# Nanobody designs against an Oligella sigma factor

The target was a sigma-70 family RNA polymerase sigma factor from Oligella, possibly a single domain. All structures and binding outcomes here were computed, not measured.

Target sequence: MRNTYLDLRLSQWAEYHSKGYLPSIAERVFFGGDNELSRLEREAHRLTKVKRTAAAIESLNDEYKAIIYGRYLAKMTLKRIGEEIGLSSTTVSRRLSEAGYQIQTFFDTH

Starting nanobody: EVQLVESGGGVVQPGGSLRLSCVASRIIFSKNTMAWYRQTPGNQRDWLATINSRGIPFYADSVKGRFTVSRDNAKNTVYLQMNSLRPEDTALYYCRDFDNDYWGQGTLVTVSS

In silico complex, binder last:
Amino acid sequence: MRNTYLDLRLSQWAEYHSKGYLPSIAERVFFGGDNELSRLEREAHRLTKVKRTAAAIESLNDEYKAIIYGRYLAKMTLKRIGEEIGLSSTTVSRRLSEAGYQIQTFFDTH
Amino acid sequence: EVQLVESGGGVVQPGGSLRLSCVASRIIFSKNTMAWYRQTPGNQRDWLATINSRGIPFYADSVKGRFTVSRDNAKNTVYLQMNSLRPEDTALYYCRDFDNDYWGQGTLVTVSS
């Protein structure tokens, strides 16, 4: 994935689904530097972004979803993903880019 | 209303095996990615495995090689076969409809040394 912003969004989505909350939220609570309302507003914005990313992933076909799950949730190499779904690593790389374009389109239209 | 019901938890000795089941109701099970998580006291839930609608699994590194997820779409059921169990596998195990964010109540697995 060459799009740094999209990679960040997908990584945050994966962290949420792996741990049940974002690490940055936990750090802010621990340090206690912000007022309660401002902190809660920032946390709500982060969760909203994760939920939008989840909706975009749900809009993908099954193959694109599998590639996203393998890459970001399971943290597999493209070669390993290809072994699991029966595609070459080159094909997986192309399909990952195609999925990225569809996710970005979802963000732009929803 | 959608319900996920886990079963198959219990007490087992280290090195033993258990098979967990999760029966889903009132969802289109054959099209959903299903997942297993576990939680120990005082910790967040940890993702263990997913299995997509076509039966393709993905595993967290911590359970790869010991746990196997599978599904039977005719029975609206997903399974977690757990082998070579260790005391650190003691936890409450949850089934989740990953796409729609439904959770079960959990089933307790205790691996006693």
């Amino acid at each position: 994935m060459r799009n740094t912003y999209l990679d960040l969004r997908l990584s945050q989505w994966a962290e949420y689904h792996s741990k049940g909350y974002l690490p940055s939220i936990a750090e802010r609570v621990f340090f206690g530097g912000d007022n309660e309302l401002s902190r809660l507003e920032r946390e709500a914005h982060r969760l909203t972004k994760v939920k939008r990313t989840a909706a975009a992933i749900e809009s993908l076909n099954d193959e694109y979803k599998a590639i996203i799950y393998g890459r970001y949730l399971a943290k597999m190499t493209l070669k390993r993903i290809g072994e699991e779904i029966g595609l070459s690593s080159t094909t997986v790389s192309r399909r990952l880019s195609e999925a990225g374009y569809q996710i970005q389109t979802f963000f732009d239209t929803h | 209303e959608v319900q996920l019901v886990e079963s198959g938890g219990g007490v087992v000795q280290p090195g033993g095996s258990l098979r967990l089941s999760c029966v889903a109701s009132r969802i289109i099970f054959s099209k959903n990615t299903m997942a297993w998580y576990r939680q120990t006291p005082g910790n967040q839930r940890d993702w263990l495995a997913t299995i997509n609608s076509r039966g393709i699994p993905f595993y967290a590194d911590s359970v790869k090689g010991r746990f196997t997820v599978s599904r039977d779409n005719a029975k609206n059921t997903v399974y977690l076969q757990m082998n070579s169990l260790r005391p650190e596998d003691t936890a409450l195990y949850y089934c989740r409809d990953f796409d729609n964010d439904y959770w079960g109540q959990g089933t307790l697995v205790t691996v006693s040394s």

Numbering is sequential along each chain, rather than by an antibody scheme. The nanobody sat on a largely helical surface. Its CDR2 reached from target D62 to I85, its CDR3 touched target H17, E58, K65 and Y69, and its framework residues Y37, Q44 and W47 met target H17–K19, L73 and A74. Every swap was in the nanobody and built on the best design so far.

Design 1. N32->Y changed a CDR1 residue with no lasting target contact, and P57->T a CDR2 residue that grazed target E84. Against the target, the pair made for an essentially unchanged binder in the prediction. Contacts stayed equally sparse, and neither swap was kept.

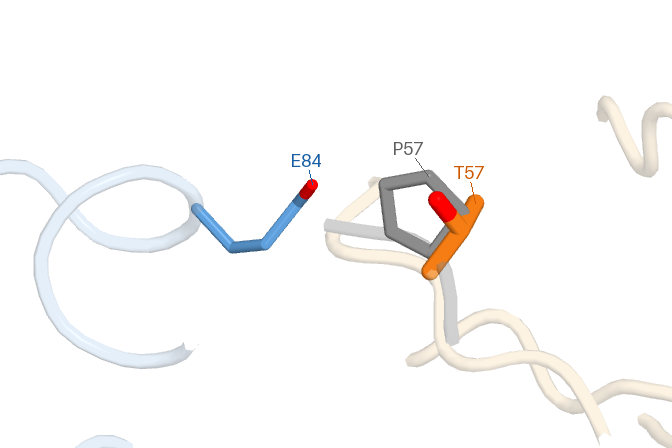
P57->T near target E84, with old side chains gray, new ones orange and target residues blue. Here and below, any dashes link polar atoms that lie close in one sampled model; the text counts only contacts that most of the models share.

Design 2. I56->G removed a CDR2 side chain resting on target I85. In CDR3, F98->N replaced a ring against target W13, H17, Y69 and L73, and D99->K reversed a charge paired with target K65. The predicted effect on binding was a reduction. No reliable pose emerged, perhaps because so much nonpolar surface went at once.

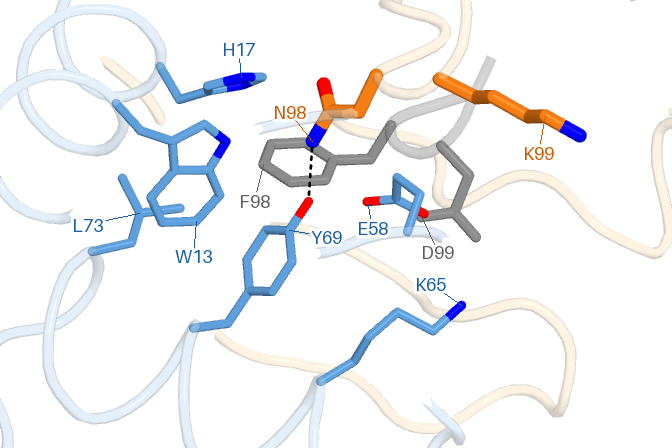
F98->N and D99->K with target W13, H17, E58, K65, Y69 and L73.

Design 3. F58->R replaced a CDR2 ring lying on target A66, Y69, G70, A74 and M76, while N100->D changed a CDR3 residue without steady contact. With these swapped in, the nanobody ended up a weaker predicted binder. Its placement was uncertain; a charge probably suited that mostly nonpolar patch poorly.

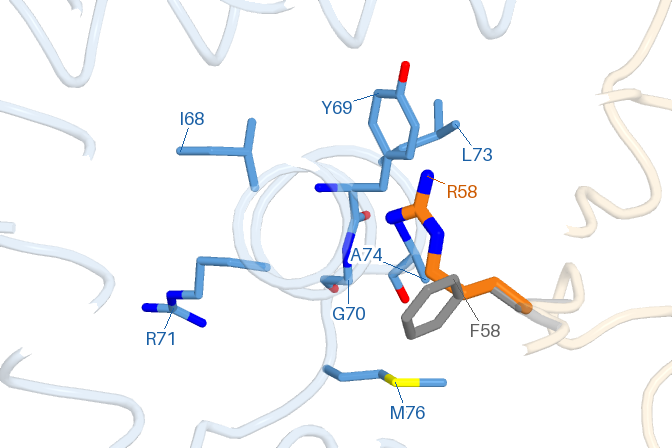
F58->R laid onto the earlier pose, with target Y69, G70, L73, A74 and M76.

Design 4. F58->L and F98->Q replaced both of those rings, and R96->Q changed the CDR3 residue hydrogen-bonded to target H17. This variant was dropped, as it was predicted to bind worse. It had no dependable pose, and the swaps' separate effects were unresolved.

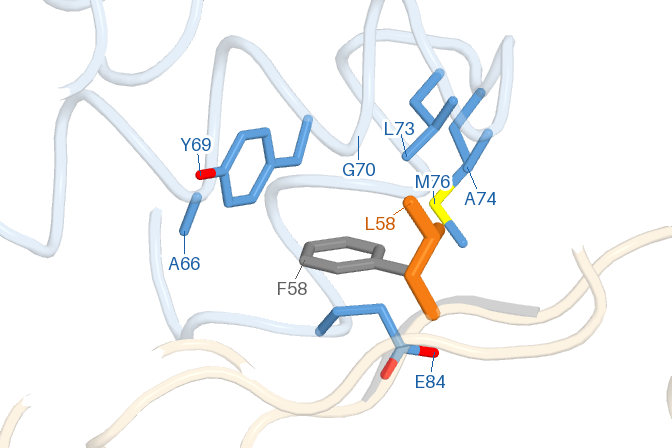
F58->L laid onto the earlier pose, with target A66, Y69, G70, A74 and M76.

Design 5. N52->T and R54->K changed CDR2 residues that only brushed target A66 and D62, respectively. Predicted affinity went up sharply, making this the best design so far. T52 hydrogen-bonded to target D62 and packed against A66 and Y69, while K54 settled against D62. Nanobody T33 gained a hydrogen bond to target Y69, and nanobody T50 packed on that ring. Threonine's hydroxyl and methyl plausibly suited this boundary between acidic and nonpolar surface, though the swaps shared the credit.

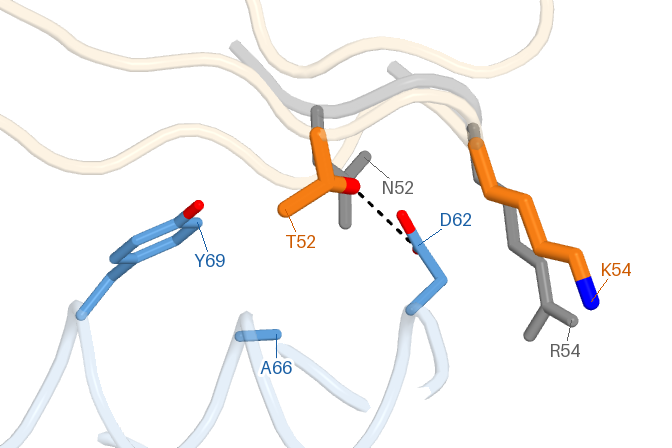
N52->T and R54->K with target D62, A66 and Y69.

Design 6. K54->R restored arginine beside target D62, and I56->M replaced a side chain touching target A66 and I85. Together they made for a worse predicted binder. R54 still met D62, but M56 kept only I85, and nanobody K64 came near the similarly charged target R80. Either change could have hurt.

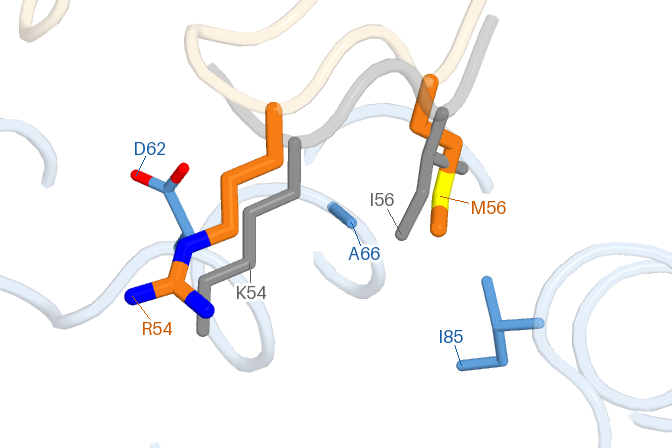
I56->M and K54->R with target D62, A66 and I85.

Design 7. K54->R was paired with I56->L at the same sites. The computed effect was again a reduction in binding. L56 also held target I85 but lost A66. Isoleucine's shape may have fitted better, although both losing designs also carried R54.

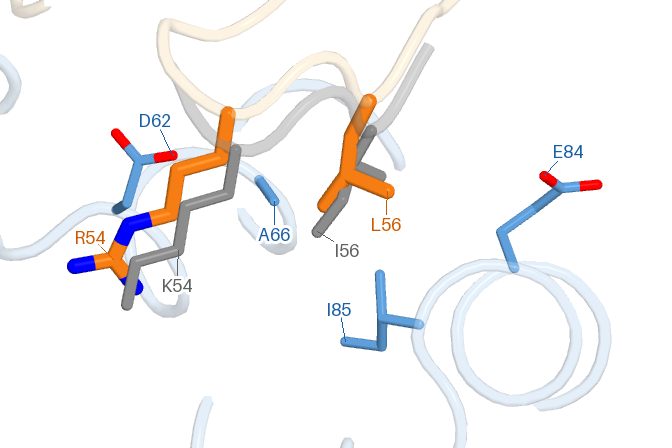
I56->L and K54->R with target D62, A66, E84 and I85.

Design 8. T33->F replaced the CDR1 residue hydrogen-bonded to target Y69, and S53->H a CDR2 residue bonded to target D62 through backbone and side chain. The nanobody ended up a far weaker predicted binder. F33 packed on target K65 and Y69 without the hydrogen bond, H53 lost the backbone bond, and nanobody T52 came away from target A66 and Y69. The rings probably crowded the site.

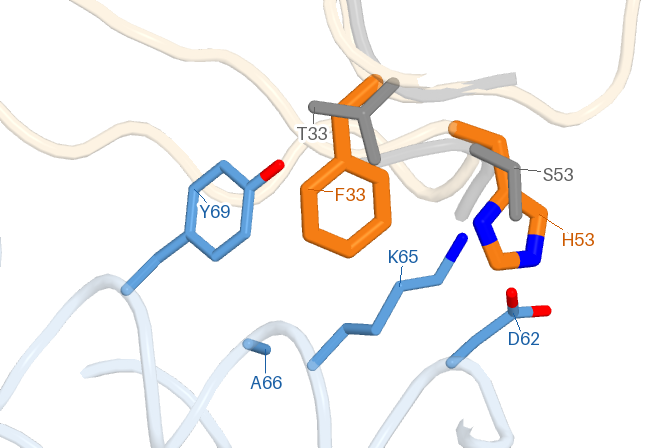
T33->F and S53->H with target D62, K65, A66 and Y69.

Design 9. T52->N removed the threonine touching target D62, A66 and Y69, and D99->E lengthened the acid beside target E58 and K65. This variant was discarded, with much worse predicted binding. E99 kept the K65 salt bridge but left E58. N52 merely grazed A66, and the Y69 contacts gained by nanobody T33 and T50 in design 5 vanished, suggesting that T52 had supported them.

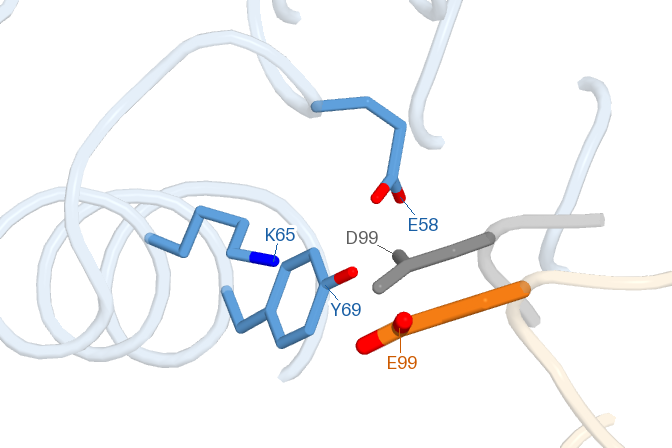
D99->E with target E58, K65 and Y69.

Design 10. K31->I and N32->Y changed CDR1 residues that had no persistent target contact. Modelled affinity rose, and both were carried forward. Neither new residue made steady contact, so the interface did not explain the gain.

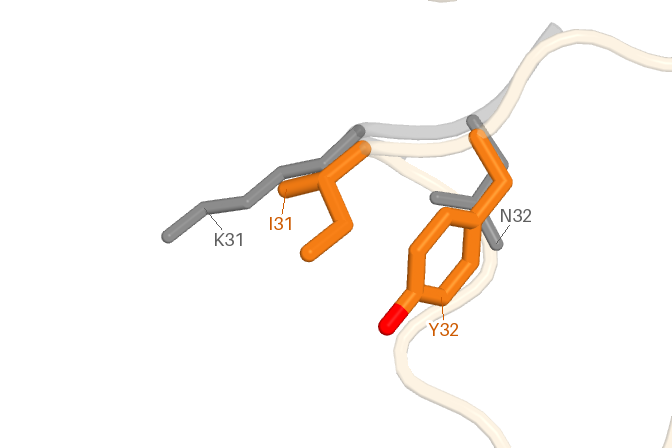
K31->I and N32->Y, with no target residue close enough to draw.

Design 11. F58->L replaced the ring on the target's A66–M76 patch, and F98->M the ring by target H17 and Y69. D99->R replaced the acid paired with target K65 but close to the acidic E58. The combination made for a better predicted binder and became the best design so far. L58 touched target A66, Y69, M76 and E84, M98 retained H17 and Y69, and R99 lay against A55 and E58. Nanobody T33 traded its hydrogen bond to target Y69 for bonds to E58, and the I31 backbone bonded to target K65, although nanobody T52 left Y69 and I56 left I85. Relieving repulsion at E58 while keeping positions 58 and 98 nonpolar may have helped. Since L58 also appeared in design 4, its value may have depended on its partners.

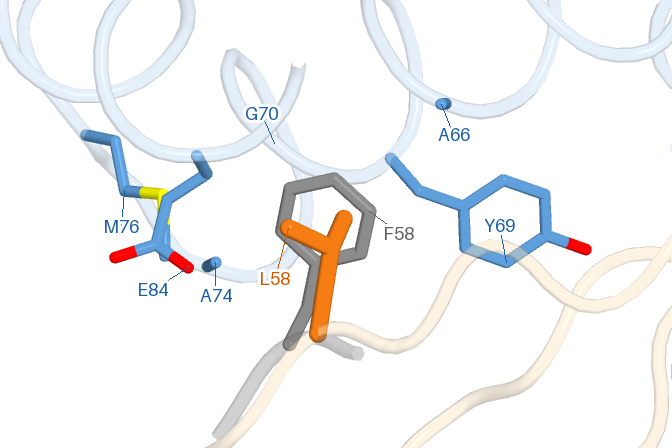
F58->L with target A66, Y69, G70, A74, M76 and E84.

Design 12. I31->K changed the residue whose backbone bonded to target K65, and T52->N the one against target D62 and A66. The predicted effect on binding was a decline. K31 kept its bond, while N52 bonded to the D62 backbone and lost A66. That again hinted at a preference for threonine, without isolating it.

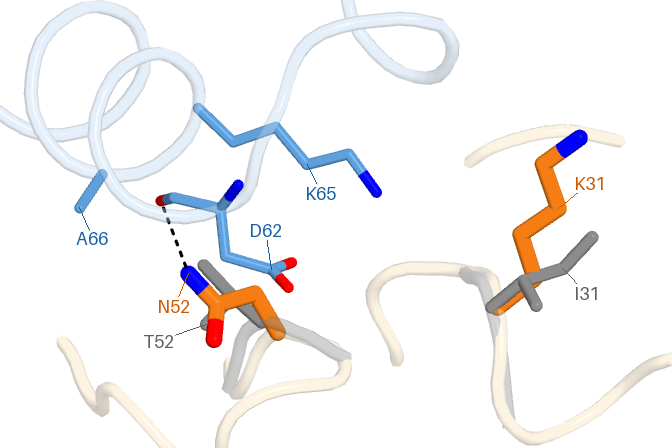
T52->N and I31->K with target D62, K65 and A66.

Design 13. In CDR2, S53->P replaced the serine bonded to target D62, L58->Y the leucine on the nonpolar patch, and Y59->R a residue skimming target M76. With these in, the nanobody was predicted to bind far more weakly. Y58 packed broadly and bonded to the target A66 backbone, but R59 made no steady contact and P53 lost the D62 bonds. Proline has neither a backbone NH nor a hydroxyl, making it the likeliest cause.

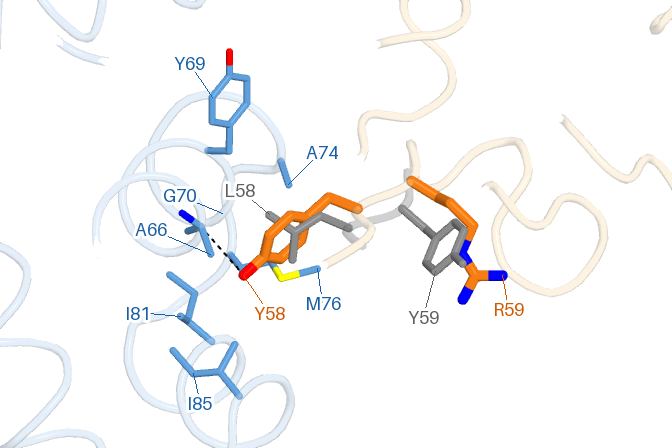
L58->Y and Y59->R with target A66, Y69, G70, A74 and M76.

Design 14. S53->Y enlarged the same serine, and I56->E replaced a residue now resting on target D62 and A66. The variant was set aside, its predicted binding much worse. No convincing pose was found; bulk and an added acid beside D62 were both plausible causes.

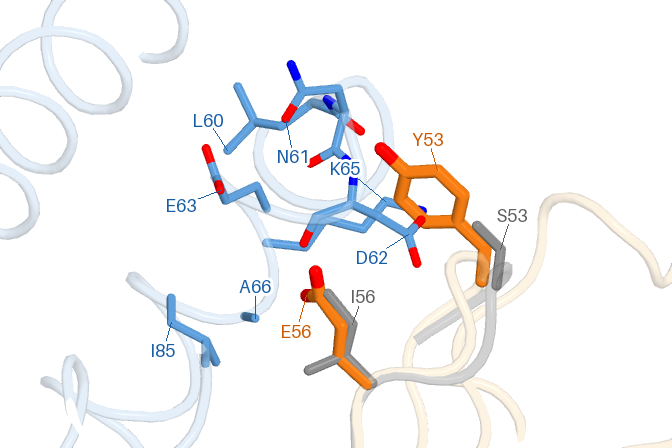
S53->Y and I56->E laid onto the earlier pose, with target D62, E63, K65 and A66.

Design 15. T52->R lengthened the residue against target D62 and A66, R96->L changed one on target H17, and M98->A shortened one on H17 and Y69. Computed affinity fell steeply. The pose was unresolved, so crowding near D62 and lost packing near H17 remained guesses.

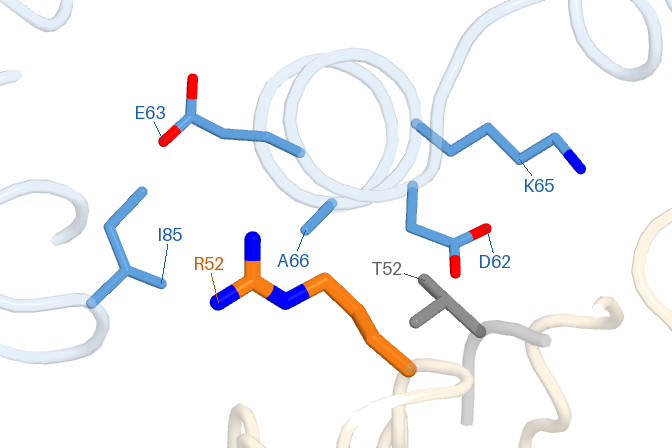
T52->R with target D62, E63, K65, A66 and I85.

Design 16. T33->I replaced the threonine bonded to target E58, and T50->I a CDR2 threonine against target Y69. The pair made for a far worse predicted binder. Both still packed on Y69, but the E58 bonds disappeared, as did nanobody I31's bond to target K65. Packing apparently could not replace the hydroxyl at position 33.

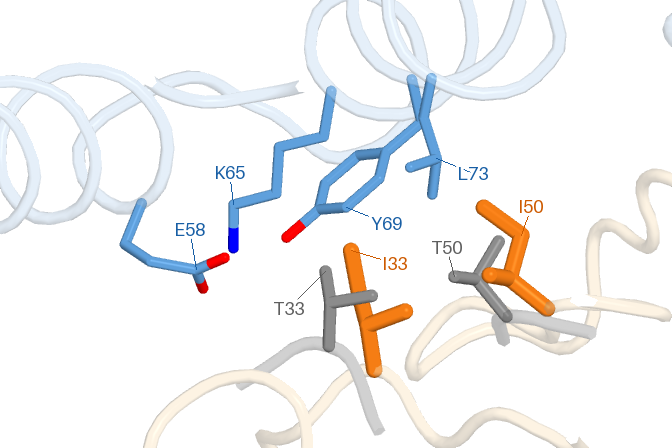
T33->I and T50->I with target E58, K65, Y69 and L73.

The best design overall was design 11, carrying K31->I, N32->Y, N52->T, R54->K, F58->L, F98->M and D99->R. It had a confidently modelled interface and far better predicted binding than the start.

Final nanobody: EVQLVESGGGVVQPGGSLRLSCVASRIIFSIYTMAWYRQTPGNQRDWLATITSKGIPLYADSVKGRFTVSRDNAKNTVYLQMNSLRPEDTALYYCRDMRNDYWGQGTLVTVSS

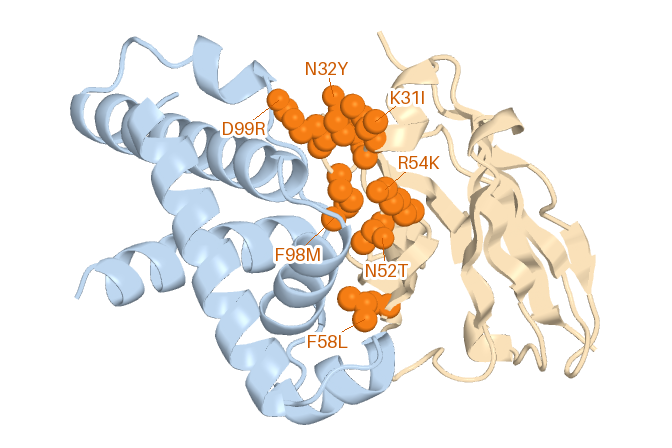
The final complex, with the target pale blue, the nanobody pale orange and changed side chains as orange spheres.

The predictions favored small hydroxyl-bearing nanobody residues at the target's acids: T52 and S53 at D62, with K54 alongside, and T33 at E58, with R99 nearby. They favored nonpolar side chains at nanobody positions 56, 58 and 98, covering target A66, Y69, M76 and H17, and aromatic rings were not required there. At the edges, nanobody Y37 and R96 held target H17, W47 covered target L73 and A74, and D101 paired with target K51. The predictions disfavored designs with bulk or proline at position 53, no hydroxyl at 33, asparagine at 52, or polar replacements at 58 and 98. Every swap was tested alongside others, so these preferences remained inferences.